A binder for this site faces a mixed chemical problem: it must cover exposed hydrocarbon on the target's helices while accommodating the serines and charged side chains alongside. The target is a ligase-CoA domain-containing protein from a Clostridiales bacterium, possibly a single domain of it, and the binder is a 63-residue minibinder. All structures and binding effects described here come from computation, not from experiment.

Target sequence: METIEELIDTSKAFSMLEQLPKGNRIAILTEAGGPGVISMDVVGNAPKVQMAKFSPATEAKLRQILPPMALISHPDGYVDMTAAADGPQHAEALEALLRDEGVDSVLLLSVPPTFLTPPEIAEAVGEKMPLAKQLGKPVFACFLAGAWVQAAHAEMERMGIPTFEMPQRAAQALVNVTKYGQIRREREAEIHG

Starting binder: NDDDDDFYRSMMRVTYSMAMSVERRMRRNDDDDDDDGDDLRRLFYFLLSILKLLLSYFFGYYN

This is the structural model for those sequences.
């Protein structure tokens, strides 16, 4: 661990997750491009971790769900819902990503101002956490700045979503638990005869 | 193995919870010059050192 922040963030992630990511393919679900780019840079610089590549079926489903101006797979593994996305659009987009066999985990990024308040977004996304747990696919979140951020983070953490105050911190924590999952699976494969 | 991982993950959870509780108390006392503030800072960094050791175990850095 390089910094005190990384130590704390990685420890938080390990303390909250019931299941480690089963693979190394990360999807990013955001409302704005800036945090998305920062997070993609962290994933892109991490060895043995990569952005997901959505199936054509997933891309079609997202196009059906999201506002017309949303960016899907531009680039691969990245979805910008825009600030106009409502609660059902957040929830259904998350579910579509979770059900994609090429996605092992999801990083949710929210940047105020948005059509919904941060707590409303947290509630909508939280509705899909039983599915995420069933599929064994962790969801990490970062809500940037705003009057509602602490409340949204608290609600999401009650639902089993580790939350972080900056997109690079969330991305790095997710990368770290992903790497550990790979190490553990490699060790288990070597031990089991 | 699974039993060892469960043990260390439990230790991580407890240690993390304690560290965050101490950090919250530090924020209430951050501008104080009293010995309680210094003791809280020392305790906080001790707990961070335990977290670092536990993470080293998980990532195999204990060589």
């Amino acid at each position: 661990m390089e910094t005190i922040e990384e130590l704390i963030d990685t420890s938080k992630a390990f303390s909250m997750l019931e299941q480690l990511p089963k693979g190394n393919r990360i999807a990013i679900l955001t409302e704005a491009g800036g945090p998305g780019v920062i997070s993609m840079d962290v994933v892109g610089n991490a060895p043995k971790v990569q952005m997901a590549k959505f199936s054509p079926a997933t891309e079609a489903k997202l196009r059906q769900i999201l506002p017309p101006m949303a960016l899907i797979s531009h680039p691969d593994g990245y979805v910008d819902m825009t600030a106009a996305a409502d609660g059902p659009q957040h929830a259904e987009a998350l579910e579509a990503l979770l059900r994609d066999e090429g996605v092992d985990s999801v990083l949710l990024l929210s940047v105020p101002p948005t059509f919904l308040t941060p707590p409303e977004i947290a509630e909508a996304v939280g509705e899909k956490m039983p599915l995420a747990k069933q599929l064994g696919k962790p969801v990490f979140a970062c809500f940037l700045a705003g009057a509602w951020v602490q409340a949204a983070h608290a609600e999401m953490e009650r639902m089993g979503i580790p939350t972080f105050e900056m997109p690079q911190r969330a991305a790095q924590a997710l990368v770290n638990v992903t790497k550990y999952g790979q190490i553990r699976r490699e060790r288990e494969a070597e031990i089991h005869g | 193995n699974d039993d060892d991982d469960d043990f260390y993950r439990s230790m991580m959870r407890v240690t993390y919870s304690m560290a965050m509780s101490v950090e919250r108390r530090m924020r209430r006392n951050d501008d104080d010059d009293d010995d309680d503030g210094d003791d809280l800072r020392r305790l906080f960094y001790f707990l961070l050192s335990i977290l670092k050791l536990l993470l080293s175990y998980f990532f195999g850095y204990y060589n």

Substitutions always refer to the binder. Each mutant is compared with the parent, the best design up to that point.

## Y16G+L55I

Binder Tyr16, in helix 1, rests on target Ser11, Lys12 and Ser15. Binder Leu55, in helix 2, meets target Met1, Leu7, Thr10 and Phe14. Replacing both is predicted to worsen binding greatly, and no reliable complex emerges. Glycine removes the ring and favors helices poorly, while isoleucine branches nearer the backbone; either could be responsible.

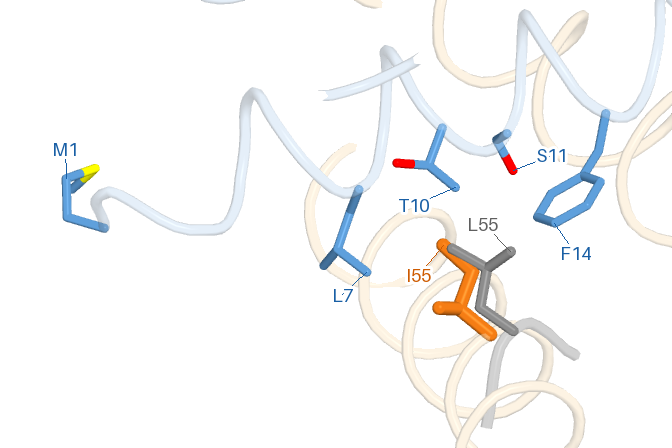
L55I beside target Met1, Leu7, Thr10 and Phe14, with the old side chain gray, the new one orange and target residues blue. Only one of the repeated predictions is pictured each time, with dashes for its possible hydrogen bonds; the discussion ignores those that don't recur across predictions.

## R13E+L55F

Binder Arg13 lies against target Ser15 and hydrogen-bonds to its backbone. When it changes along with Leu55, predicted binding declines sharply and the placement becomes uncertain. Glutamate cannot donate that hydrogen bond, and phenylalanine may crowd the space leucine filled.

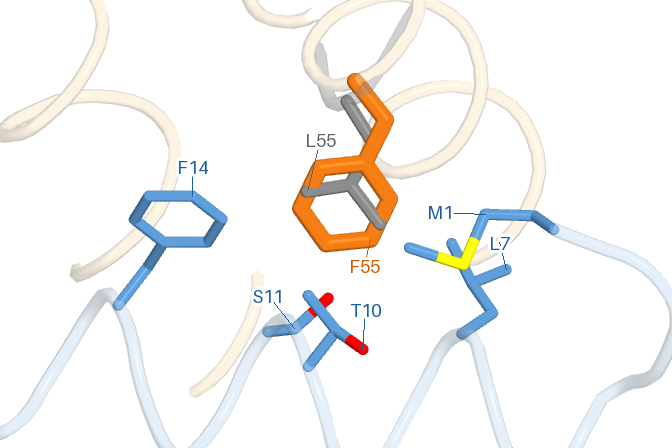
L55F with target Met1, Leu7, Thr10 and Phe14.

## D2I+Y45I

Binder Asp2 forms a salt bridge with target Arg184 but sits near the like charge of Glu188; binder Tyr45 grazes target Ile4. This mutant's predicted binding is about as strong as the parent's, and the parent stays. Ile2 hardly reaches the charged pair and Ile45 makes no lasting contact, suggesting that both positions are peripheral.

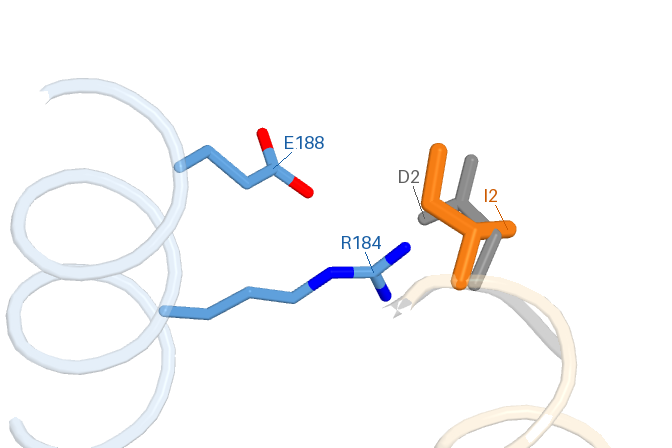
D2I with target Arg184 and Glu188.

## R9L

Binder Arg9 hydrogen-bonds to the backbone of target Leu17, close to the positive Arg184. Leucine here is predicted to improve binding, and the mutant becomes the parent. Leu9 packs against target Phe14, while binder Asp5 gains a salt bridge to target Arg187 and binder Arg13 takes over the bond to Leu17. Trading charge repulsion for nonpolar contact probably explains the gain.

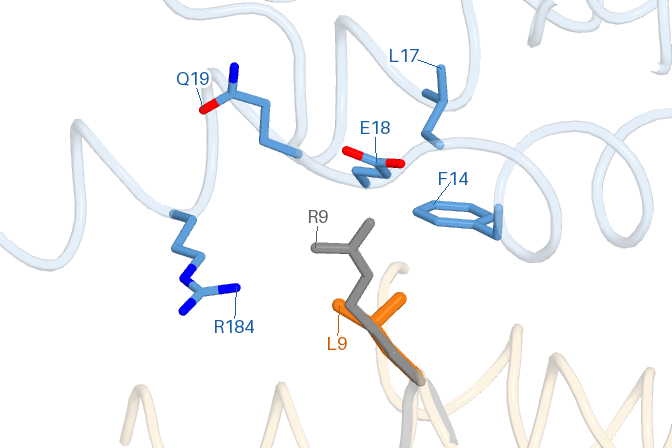
R9L with target Phe14, Leu17 and Arg184.

## L9V+Y16T

Binder Leu9 covers target Phe14, and binder Tyr16 spans target Ser11, Lys12 and Ser15. When both shrink, modelled binding falls steeply, with no dependable arrangement of the chains. Valine and threonine are short and β-branched, so they may sacrifice both reach and helix stability.

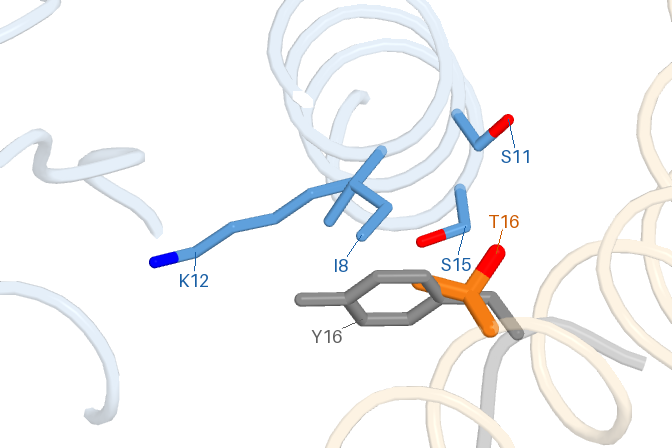
Y16T with target Ile8, Ser11, Lys12 and Ser15.

## L51M+L55V

Binder Leu51 touches target Ser11, a helical turn from Leu55 and its contacts with target Met1, Leu7, Thr10 and Phe14. The double mutant is predicted to bind more strongly and becomes the parent. Met51 keeps Ser11, Val55 retains only Met1 and Leu7, and binder Phe59 leaves target Met1. These reduced contacts do not explain the gain, and neither substitution can claim it alone.

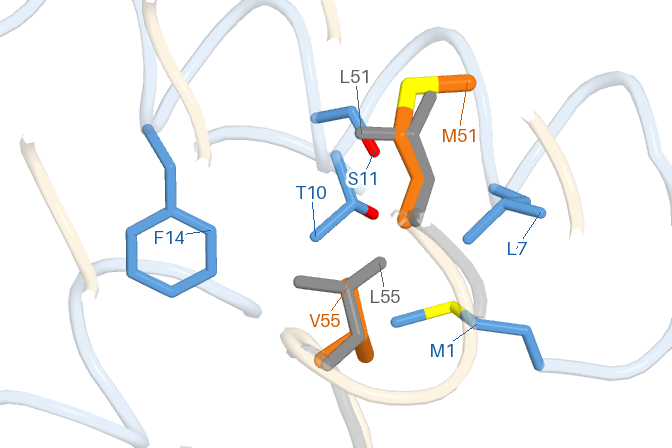
L51M+L55V with target Met1, Leu7, Thr10, Ser11 and Phe14.

## R13N+M51F

Consider changing binder Arg13, now bonded to the backbone of target Ser15 and Leu17, together with Met51, which lies on target Ser11. The pair is predicted to weaken binding severely and yields no trustworthy complex. Asparagine has less reach than arginine, and a rigid ring may fit poorly against Ser11.

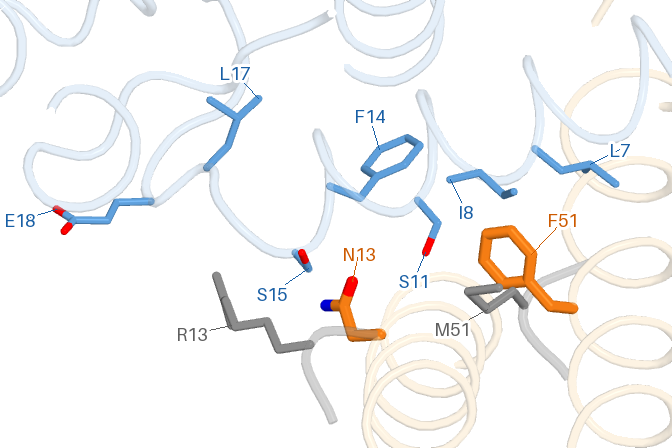
R13N+M51F with target Leu7, Ser11, Ser15 and Leu17.

## D5E+L9I

Binder Asp5 hydrogen-bonds to target Tyr180 and pairs with Arg184 and Arg187; binder Leu9 sits on target Phe14. When both are conservatively replaced, predicted binding declines. Glu5 preserves the polar contacts, but Ile9 only brushes Phe14, and binder Phe59 loses that ring too. Poorer coverage of Phe14 is the likelier cause.

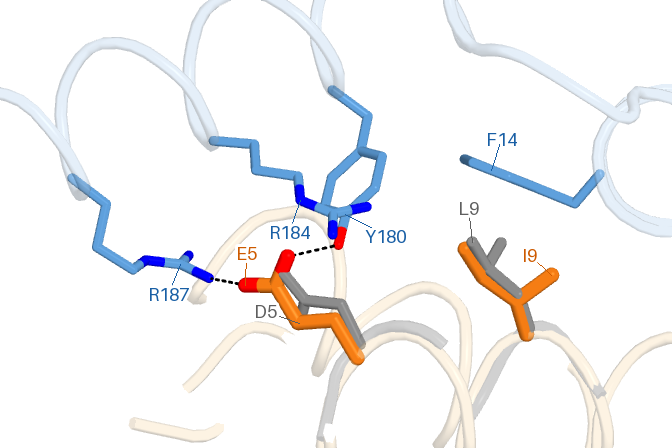
D5E+L9I with target Phe14, Tyr180, Arg184 and Arg187.

## F58W

Binder Phe58, late in helix 2, packs against target Phe14 and Tyr180. With tryptophan, computed binding is far weaker than in the parent, and the binder finds no convincing position. The larger indole probably does not fit against these aromatic residues.

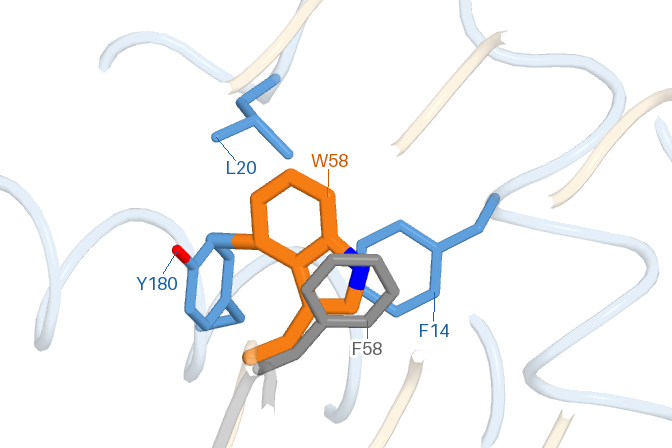
F58W with target Phe14, Leu20 and Tyr180.

## R13D+F59Y

Binder Phe59 contacts target Phe14, Asn176, Lys179, Tyr180 and Ile183, while binder Arg13 bonds to the backbone of target Ser15 and Leu17. Changing both is predicted to worsen binding greatly, leaving the complex ill defined. Aspartate may be unwelcome near backbone carbonyls, or the added hydroxyl may lack room.

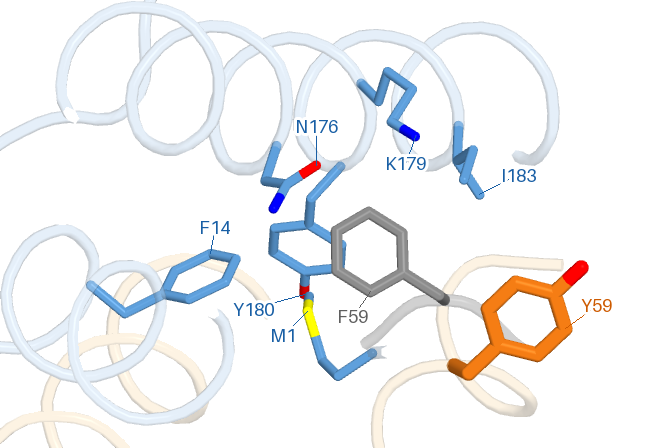
F59Y, overlaid on the parent's pose, with target Phe14, Asn176, Lys179, Tyr180 and Ile183.

## L9Y+R13T

Binder Leu9 and Arg13 occupy successive turns, facing target Phe14 and the backbone of Ser15 and Leu17, respectively. When this pair is introduced, predicted binding drops sharply. Tyr9 still meets Phe14 and Thr13 bonds to Ser15, but the Leu17 bond disappears and binder Asp5 no longer packs against target Arg184. The bulky ring may displace helix 1, though threonine could also contribute.

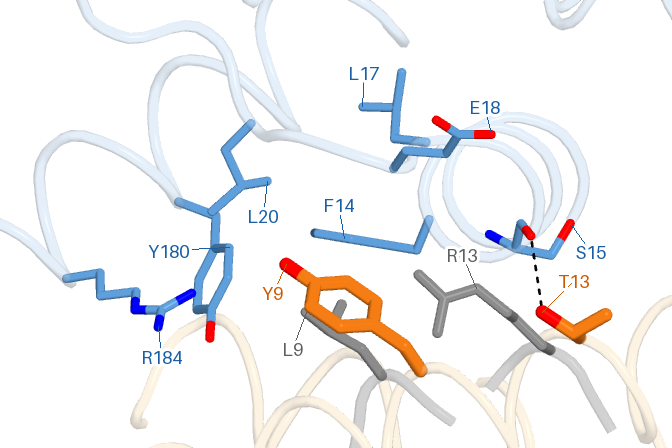
L9Y+R13T with target Phe14, Ser15, Leu17 and Arg184.

## F58I

Here the binder ring that meets target Phe14 and Tyr180 gives way to an aliphatic side chain. The modelled association is far weaker than the parent's. Ile58 touches the same residues, and binder Asp5 even gains packing on Tyr180, so contacts alone do not account for the loss. Together with F58W, this suggests a need for phenylalanine's particular size and flat shape.

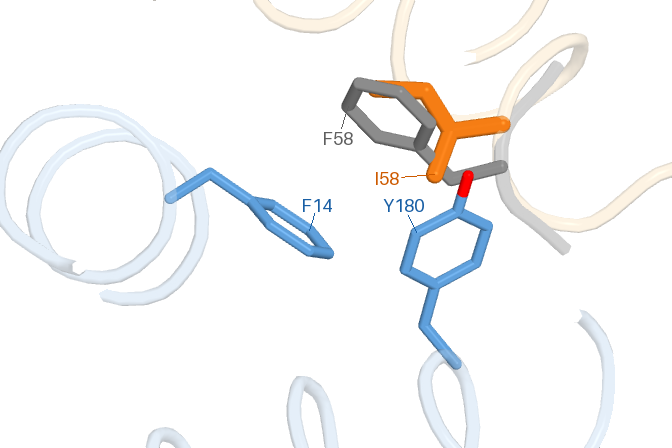
F58I with target Phe14 and Tyr180.

## D2N

Consider removing the charge from binder Asp2, which attracts target Arg184 and repels Glu188. This is expected to leave binding about the same, and the parent is retained. Asn2 hydrogen-bonds to both residues, so the lost attraction may be offset by relief of the repulsion.

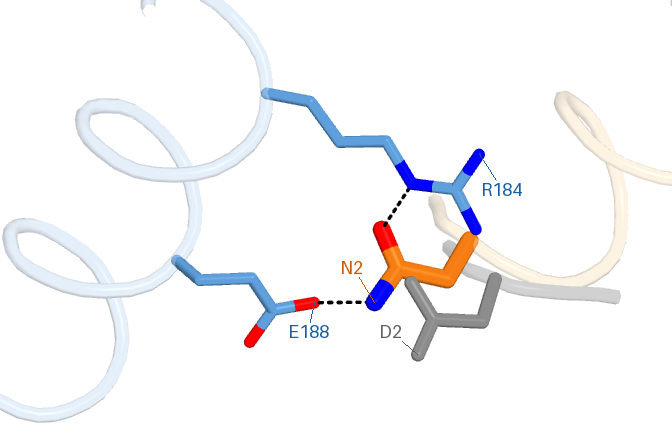
D2N with target Arg184 and Glu188.

## F59M

Binder Phe59 lies among target Phe14, Asn176, Lys179, Tyr180 and Ile183. When methionine replaces it, predicted binding improves, giving a new parent. Met59 keeps Phe14, Asn176 and Lys179; binder Asp5 and Leu9 now pack on Tyr180, and the backbone of binder Asp2 bonds to target Arg184. A slimmer side chain may let helix 1 settle closer.

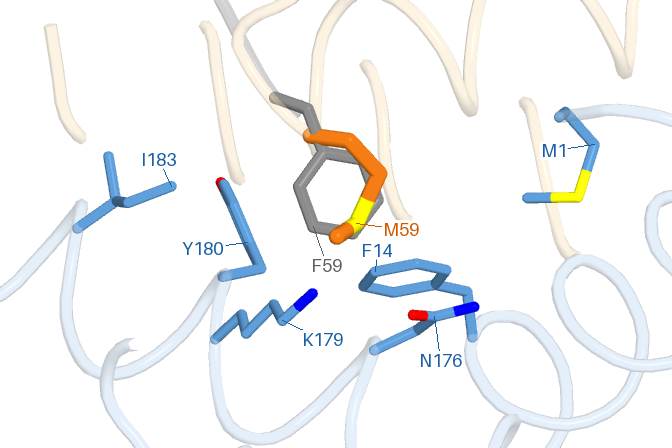
F59M with target Phe14, Asn176, Lys179, Tyr180 and Ile183.

## R13A+M59L

Binder Arg13 touches target Ser15 and bonds to the Leu17 backbone, while binder Met59 meets target Phe14, Asn176 and Lys179. This mutant is predicted to bind more strongly and replaces the parent. Ala13 still touches Ser15, Leu59 rests on target Asn176 and Tyr180, and binder Asp5 releases target Arg184. Alanine's helix preference or leucine's fit may help. Arginine's hydrogen bonds are dispensable here, so their loss alone may not explain the earlier results at position 13.

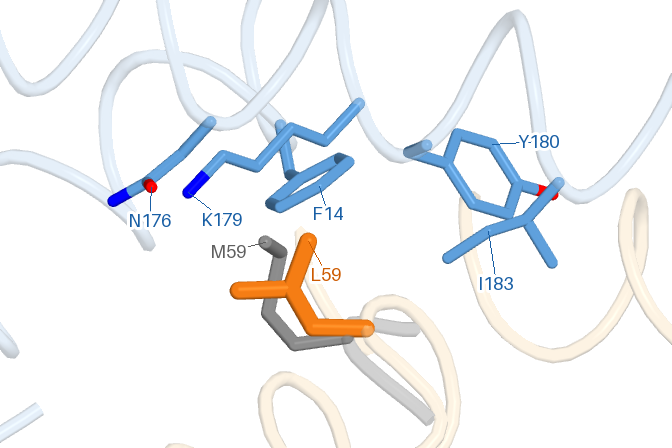
M59L with target Phe14, Asn176, Lys179 and Tyr180.

## D6Y+M51I

Binder Asp6 forms a salt bridge with target Arg184, and binder Met51 contacts target Leu7 and Ser11. Replacing both is predicted to worsen binding greatly. Ile51 keeps those partners, but Tyr6 makes no persistent contact, and binder Asp2 and Met12 lose some of theirs. Losing the salt bridge may loosen helix 1, although isoleucine's share is unknown.

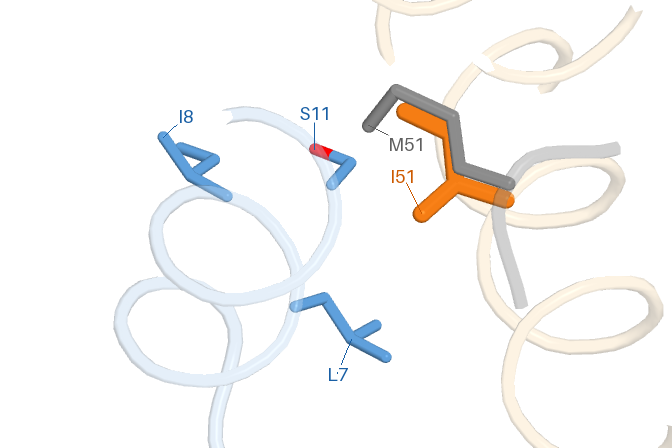
M51I with target Leu7, Ile8 and Ser11.

## S49A

Binder Ser49, in helix 2, has no regular partner on the target. When alanine is introduced, predicted binding holds about steady, and the parent stays. Ala49 also makes no lasting contact, which probably explains the indifference.

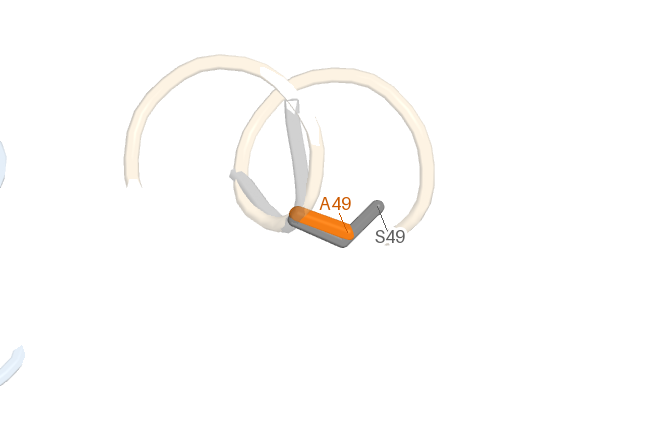
S49A, with no target residue near enough to be drawn.

## What the predictions favor

The best design carries R9L, R13A, L51M, L55V and F59L. It is predicted to bind far better than the starting design, with a confidently modelled interface.

Final binder: NDDDDDFYLSMMAVTYSMAMSVERRMRRNDDDDDDDGDDLRRLFYFLLSIMKLLVSYFLGYYN

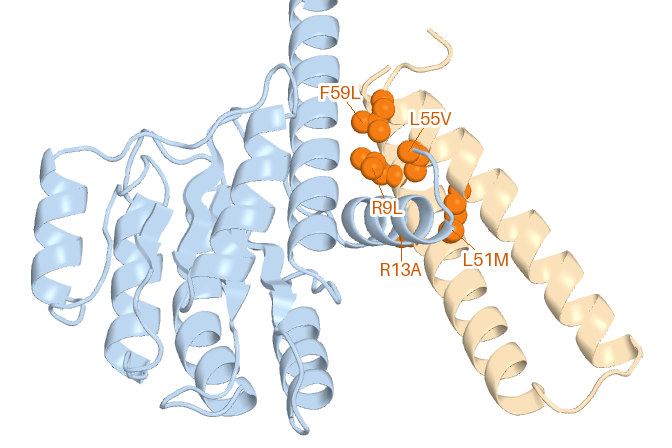
The final complex, with the target pale blue, the binder pale orange and side chains that differ from the start as orange spheres.

The predictions favor closely fitted nonpolar side chains around target Phe14 and Tyr180: leucine at binder position 9, phenylalanine at 58, and methionine or leucine at 59. Along target Leu7, Thr10 and Ser11, they favor Met51 and Val55 as a pair, beside the untested Leu48. Binder Met12, Ala13 and Tyr16 cover the surface around target Ser15, and acidic binder residues at 5 and 6 meet target Arg187 and Arg184. Binder positions 2, 45 and 49 appear tolerant.

The clearest things to avoid are arginine at binder position 9 and tryptophan or isoleucine at 58. Smaller residues at 16, valine, isoleucine or tyrosine at 9, phenylalanine at 51 or 55, tyrosine at 6 or 59, and short polar or acidic residues at 13 are also suspect, although each was tested only alongside another substitution.